# Side-chain changes in a minibinder against a Thermaceae alkyl hydroperoxide reductase

The target is the alkyl hydroperoxide reductase / thiol specific antioxidant / Mal allergen protein from Thermaceae.

Target sequence: MSLKAGDPLPNATVLSANLEPVNLRTYAAGKPRVILFFPAVFTRVCEKELCTFRDDLARYNQLGAEVLGISVDLPFSQQVFAKQYGIPFPLFSDFNKEAIRAFGVVLPDLKGLRELAQRAVFVADGEGVVRWAWVAEHPGLEPPYAEVERAVRALESAGMQEA

Starting minibinder, 64 residues: ELSEEEILMESFAYFLAINKGASAAEVADFKREYRAVQDEETDKFYLEDEDGERYTFAEVFGIR

Folding the sequences together gives this model.
Amino acid sequence: MSLKAGDPLPNATVLSANLEPVNLRTYAAGKPRVILFFPAVFTRVCEKELCTFRDDLARYNQLGAEVLGISVDLPFSQQVFAKQYGIPFPLFSDFNKEAIRAFGVVLPDLKGLRELAQRAVFVADGEGVVRWAWVAEHPGLEPPYAEVERAVRALESAGMQEA
Amino acid sequence: ELSEEEILMESFAYFLAINKGASAAEVADFKREYRAVQDEETDKFYLEDEDGERYTFAEVFGIR
Repeated sequence: MSLKAGDPLPNATVLSANLEPVNLRTYAAGKPRVILFFPAVFTRVCEKELCTFRDDLARYNQLGAEVLGISVDLPFSQQVFAKQYGIPFPLFSDFNKEAIRAFGVVLPDLKGLRELAQRAVFVADGEGVVRWAWVAEHPGLEPPYAEVERAVRALESAGMQEA
Repeated sequence: ELSEEEILMESFAYFLAINKGASAAEVADFKREYRAVQDEETDKFYLEDEDGERYTFAEVFGIR
């Protein structure tokens, strides 16, 4: 089953563009995180999704949130994709499929391609607790962009209460 | 130094081998049938077949 609100971020390791391990529980700890899972770079829906978050990135950063994308692609094609489309937030490679298993977002089959990431969005607070989650019923469905932004804004209100 | 086109070809070959279970022969066929090209006007990457027809990566892999 996929992670849901109330679940902690798992100790899953992904690979950065510099070929360095990144632990998803500790990455950007202290800040809200918007974690984007998608099936593969250079596909139509992934292009639209990632470019939408690119265009909205300043608003997320003003809310104190970090955006990151995850797919099972090797980091090399992710880097070519990011350069082509001007994606300024990191794309992490889950080529060992550790993160998709830990988050419960394995897409078993897509046109004969096995064990890709489902399209999903997780919003975690600065303590690394998931506060909002969405998993696409089909790879062709775009994330609910307005709901993602609202989930991040809700963390700002909670953070003020905790201060 | 590998070009971006070469990087993409190797990355997609890996994707076929690992995620589709393609044999070494099937990967070799893919590399023989296609080459990655960057369109000079749009800067977008395509897979170009031996007849010069261009496809997106999504089209070749059957993802829409």

All structures and binding outcomes here are computed by a model, and none has been measured.

## The binder's tail, the end of helix 1 and strand 2

The first mutant, R64D in the binder's C-terminal loop, scores far above the starting design. Arginine only grazes target R44 and V45, whereas aspartate rests against R44, and binder F57 gains contact with target T43. An acid probably suits this spot because it replaces charge repulsion with attraction. This mutant becomes the baseline.

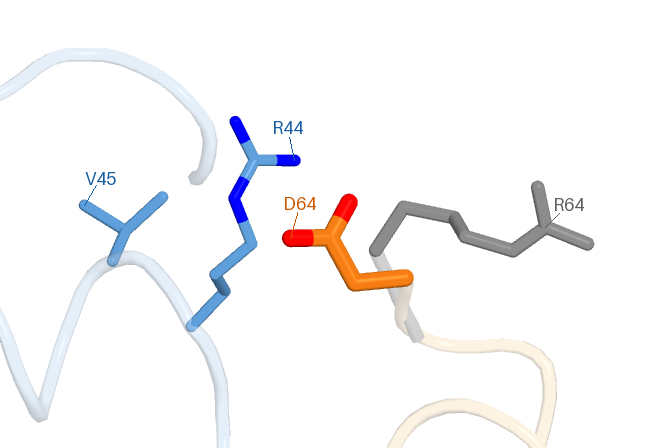
R64D beside target R44 and V45, with the old side chain gray, the new one orange and target residues blue. Throughout, dashed lines are the polar contacts of just the one model drawn; only those that persist from model to model count as bonds in the text.

K20H in helix 1, paired with D43L in strand 2, scores far below the baseline. Histidine keeps lysine's contacts with target G112 and L113 and adds a backbone hydrogen bond to R114, while leucine retains the backbone bond to target Q84. However, binder F61 loses target L113, and binder N19 shifts its side-chain bond from the target's R114 backbone to K97. Neither change can be blamed alone.

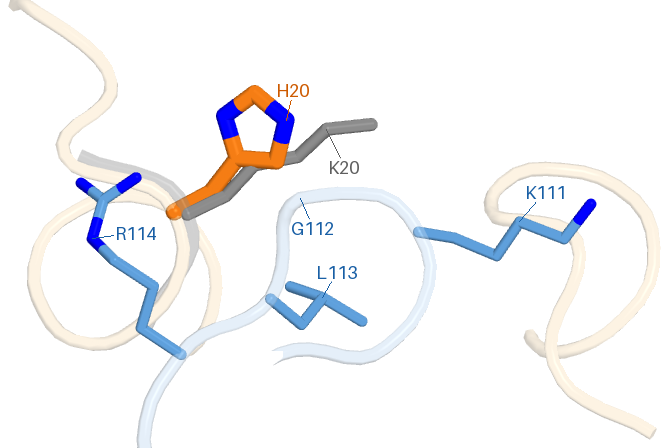
K20H beside target K111, G112, L113 and R114.

With T42V in a loop and F45K in strand 2, the predicted effect is strongly negative. The model cannot place this mutant reliably, so its contacts are unknown. In the baseline, binder T42 has no stable partner and F45 lies against target V80, so putting a charge on that nonpolar surface is a plausible cause.

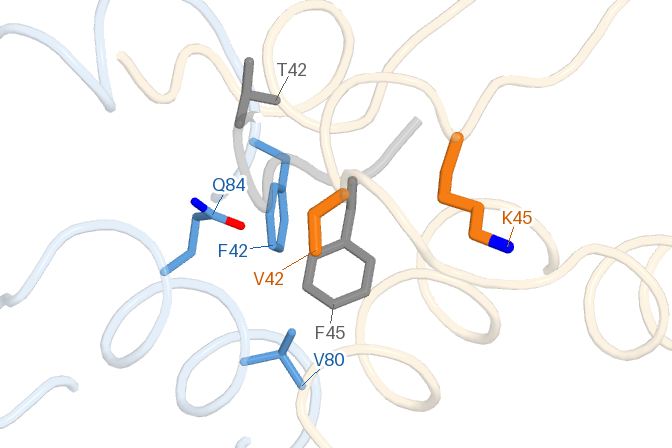
F45K and T42V laid onto the baseline's pose, with target F42, V80 and Q84.

Combining D43K in strand 2 with A58G in helix 3 is far superior by the score. Lysine gives up the backbone bond to target Q84, while binder K44 gains target Y85. Glycine trades alanine's contact with target T43 for a backbone-to-backbone hydrogen bond with F42. Removing the methyl group may let the chains approach more closely, though the credit cannot be divided. Both changes enter the baseline.

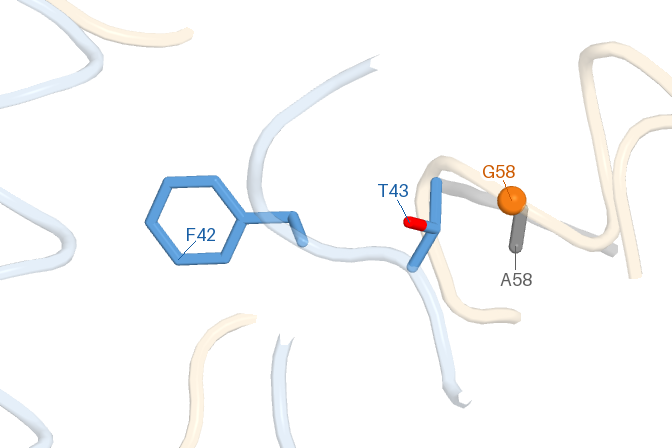
A58G beside target F42 and T43.

K44Y, in strand 2, scores about level with the baseline. Tyrosine keeps the contacts with target Q84 and Y85 but loses lysine's salt bridge to target E47, which suggests that this bridge is dispensable. The baseline keeps its lysine.

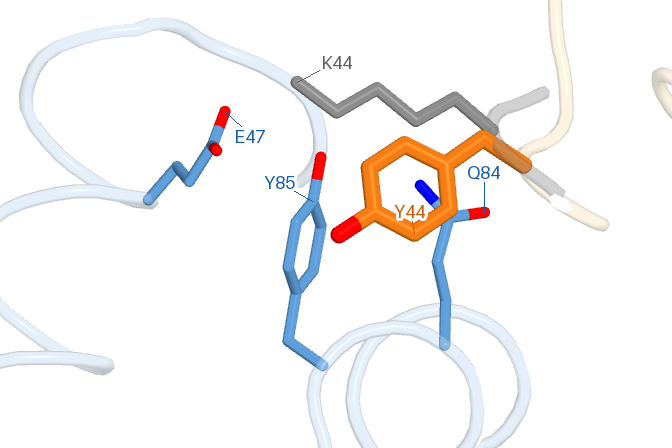
K44Y beside target E47, Q84 and Y85.

## Helix 1 and the edges of the interface

Y14F and F15E, both in helix 1, together score far below the baseline. Position 14 keeps target L74 and adds F95. Glutamate at 15 loses the ring's contacts with target A40, L113 and L116 and sits near the acidic D73. Lost nonpolar packing and charge repulsion are the likely costs.

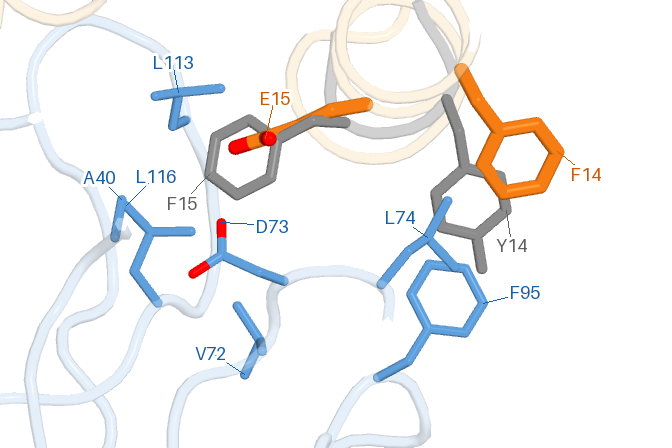
F15E and Y14F among target A40, D73, L74, F95, L113 and L116.

The mutant with M9H in helix 1 and Y46L in strand 2 is inferior by the score. Neither position has a lasting target contact before or after. Nearby, binder K43 gains a backbone bond to target Q84 and binder K44 loses target Y85, but these shifts do not clearly explain the result.

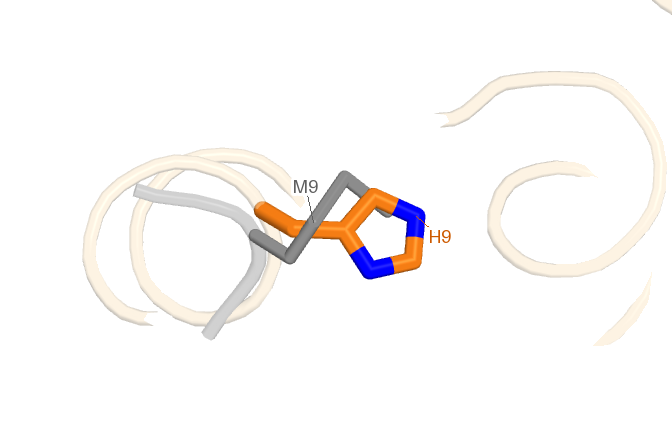
M9H, with no target residue close enough to be drawn.

For N19Y in helix 1 with K44F in strand 2, the predicted effect is roughly neutral. Tyrosine exchanges asparagine's hydrogen bond to target K97 for one to the V72 backbone, and spreads across target V72, K97, L113 and L116. Phenylalanine keeps target Q84 and Y85 without the E47 bridge. Both rings appear tolerated, unless their effects cancel, and neither is carried forward.

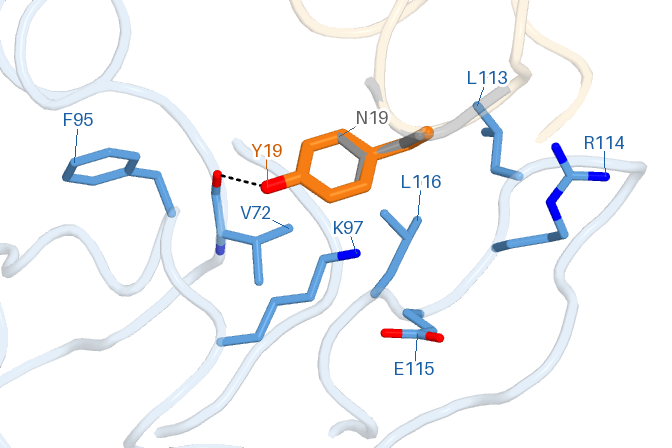
N19Y among target V72, K97, L113, R114 and L116.

T56F, in the loop before helix 3, scores below the baseline. Threonine only brushes target F42, while phenylalanine lies against target R44, which also gains a salt bridge from binder E59. Binder N19 and K44 lose target K97 and Y85, respectively. The cause is unclear, but added contacts evidently need not improve a prediction.

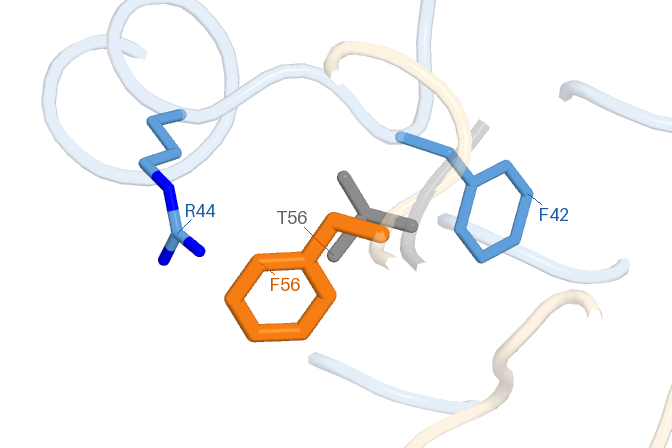
T56F beside target F42 and R44.

## Helix 3, strand 2 and the end of helix 1

K44F with G58A, which restores alanine in helix 3, is far inferior by the score. Phenylalanine retains only target Y85. Alanine touches target T43 again but loses the backbone bond to F42, and binder D64 loses target T43 and its bond to the R44 backbone. Since rings at 44 are tolerated in earlier mutants, the restored methyl group is the likelier cause.

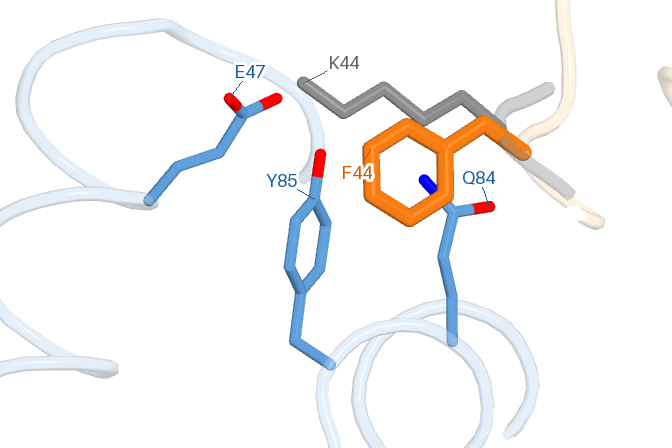
K44F beside target E47, Q84 and Y85.

The predicted effect of N19K in helix 1 plus K43Y in strand 2 is strongly negative. Lysine at 19 keeps the backbone bond to target R114 and adds one to the E115 backbone, but it puts a positive charge beside target K97, asparagine's former partner. Tyrosine forms a backbone bond to target Q84 as binder K44 loses target Y85. Repulsion may contribute, although the changes are not separated.

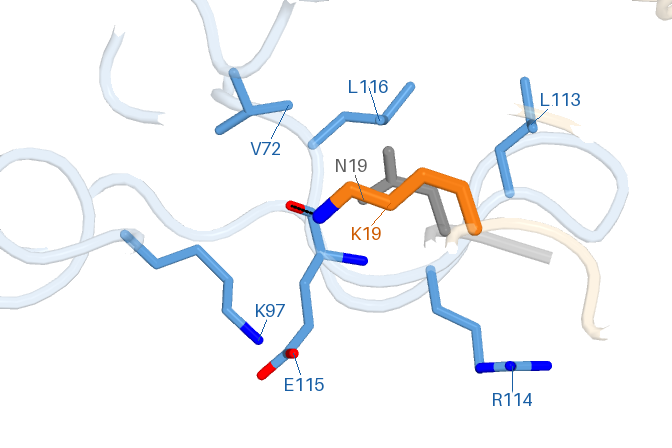
N19K among target V72, K97, R114 and E115.

## The binding face of helix 1

F15W with K44F scores far below the baseline. Tryptophan touches the same target residues as the original ring, A40, L113 and L116, and position 44 keeps target Q84 and Y85 while losing the E47 bridge. These contacts do not explain so large a drop. One possibility is that the larger indole fits poorly.

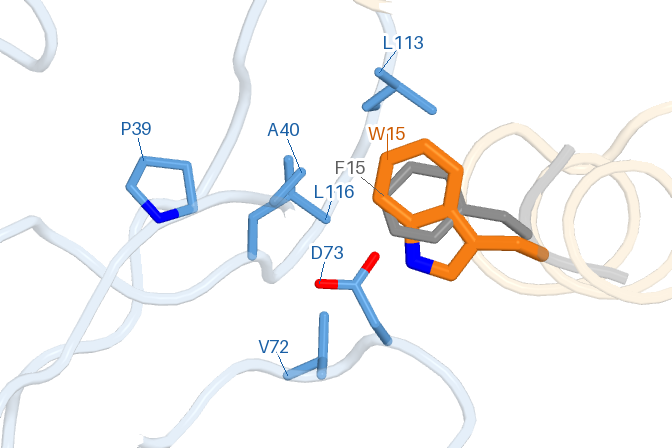
F15W among target A40, D73, L113 and L116.

On its own, F15Y is inferior by the score. Tyrosine hydrogen-bonds to the side chain and backbone of target D73 and keeps L113 and L116, but loses A40. The new bonds may not repay the cost of taking a hydroxyl out of water and into a largely nonpolar site.

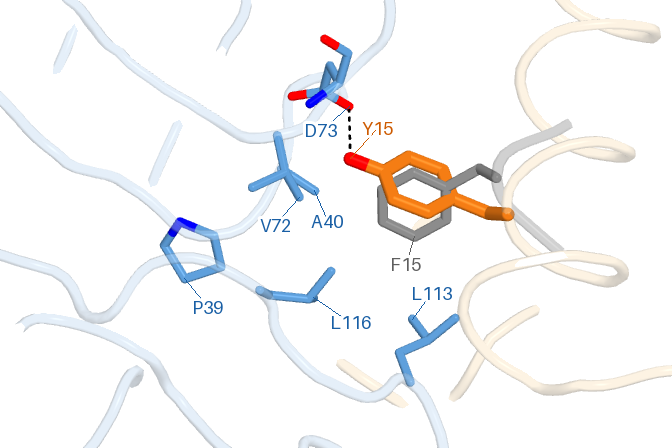
F15Y among target A40, D73, L113 and L116.

Earlier in the helix, L8E has a strongly negative predicted effect. Leucine nestles against target F42, S77 and V80, whereas glutamate gains a hydrogen bond to S77 and loses V80. Binder E4, I7 and F15 also lose target V80, F76 and A40, respectively. A charge in this greasy patch seems to disturb packing along the helix.

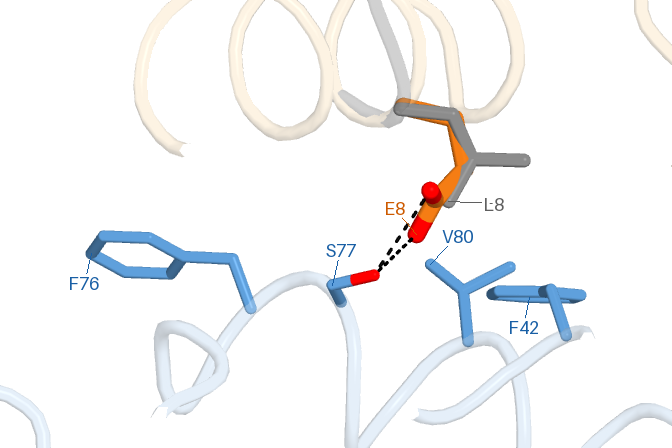
L8E among target F42, F76, S77 and V80.

K20S scores about the same as the baseline and is not kept. Lysine lies along target G112 and L113, which serine hardly reaches, so the long side chain probably contributes little.

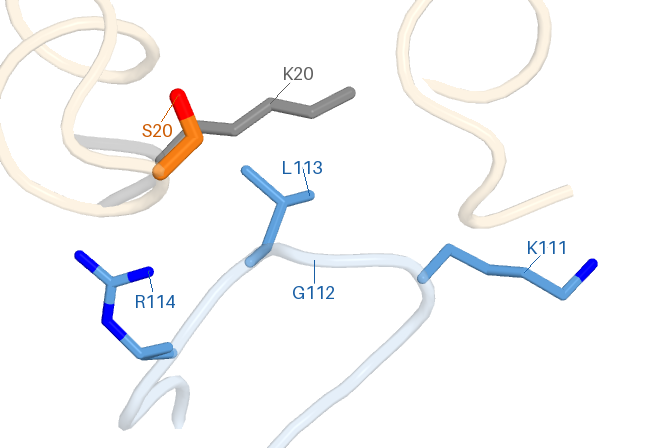
K20S beside target K111, G112, L113 and R114.

## Helices 1 and 3 with strand 2

N19E in helix 1 with G58I in helix 3 is far inferior by the score. No dependable arrangement of the complex emerges. In the baseline, binder N19 bonds to target K97 and R114, and binder G58 to the target's F42 backbone. A bulky isoleucine could block that close approach, but a cost from glutamate cannot be excluded.

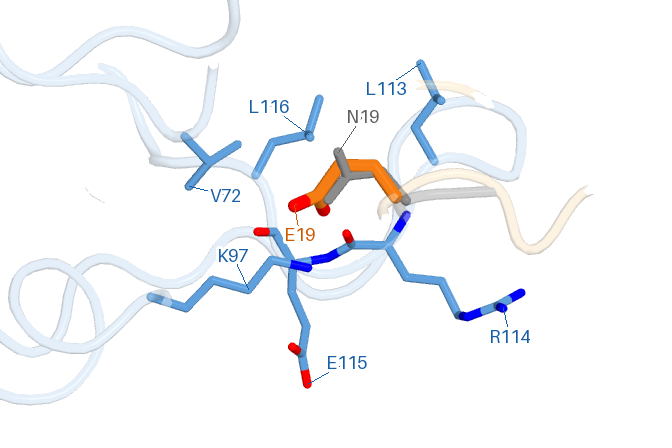
N19E laid onto the baseline's pose, with target K97, R114 and L116.

K44T in strand 2 with F61L in helix 3 scores above the baseline. Threonine keeps target Q84 while giving up E47 and Y85, and leucine touches target L113 as phenylalanine does. Binder I63 moves from target L113 to K111, and binder F45 and F57 lose target F42. Smaller side chains may let the binder settle differently, though the contacts give no clear reason for the gain. Both changes join the baseline.

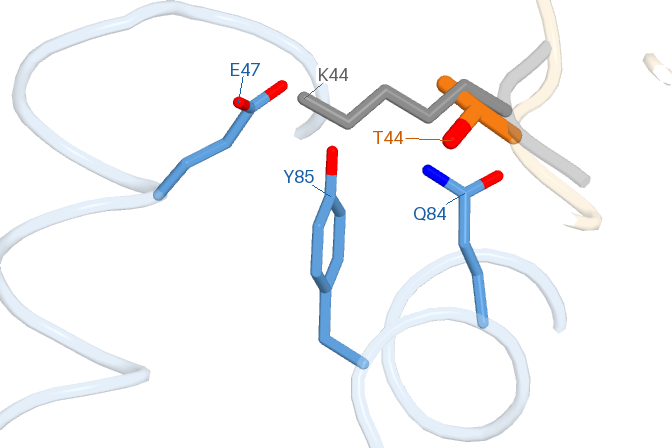
K44T beside target E47, Q84 and Y85.

F15K in helix 1 with F45T in strand 2 scores far below this baseline. Lysine forms a salt bridge with target D73 but loses A40, L113 and L116. Threonine adds a hydrogen bond to target Q84 but loses V80. The polar gains apparently cannot replace the packing of the two rings.

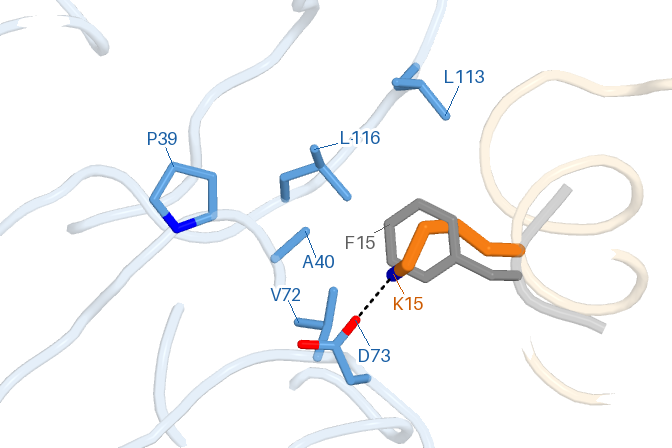
F15K among target A40, D73, L113 and L116.

## The whole interface

The best design of the series carries D43K, K44T, A58G, F61L and R64D. It scores far above the start, and its interface is predicted with confidence.

Final sequence: ELSEEEILMESFAYFLAINKGASAAEVADFKREYRAVQDEETKTFYLEDEDGERYTFGEVLGID

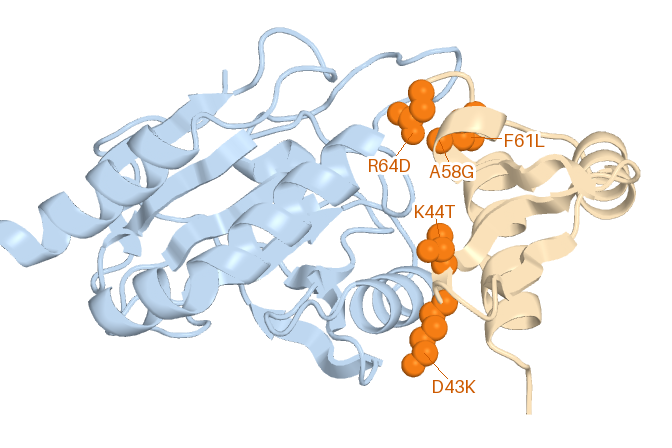
The final complex, with the target pale blue, the binder pale orange and side chains that differ from the start as orange spheres.

The predictions favor a nonpolar core: binder L8 against target F42, S77 and V80, binder F15 against target A40, L113 and L116, and binder F45 against target V80. Every mutant that makes these positions polar or charged scores lower, even when it gains hydrogen bonds or a salt bridge. At 15, phenylalanine is favored over tyrosine and probably tryptophan.

Near target F42, T43 and R44, the predictions favor aspartate over arginine at binder position 64, the only gain traced to a single change. They also appear to favor glycine at 58, whose backbone bonds to the target's. Binder K43, T44 and L61 are supported only as members of pairs.

Binder position 44 tolerates varied side chains without needing a salt bridge, and 20 accepts serine. At 19, asparagine or perhaps tyrosine suits the modelled site. The choices to avoid, by these predictions, are charge in the nonpolar core, added bulk at 58, and like charges beside target R44, D73 or K97.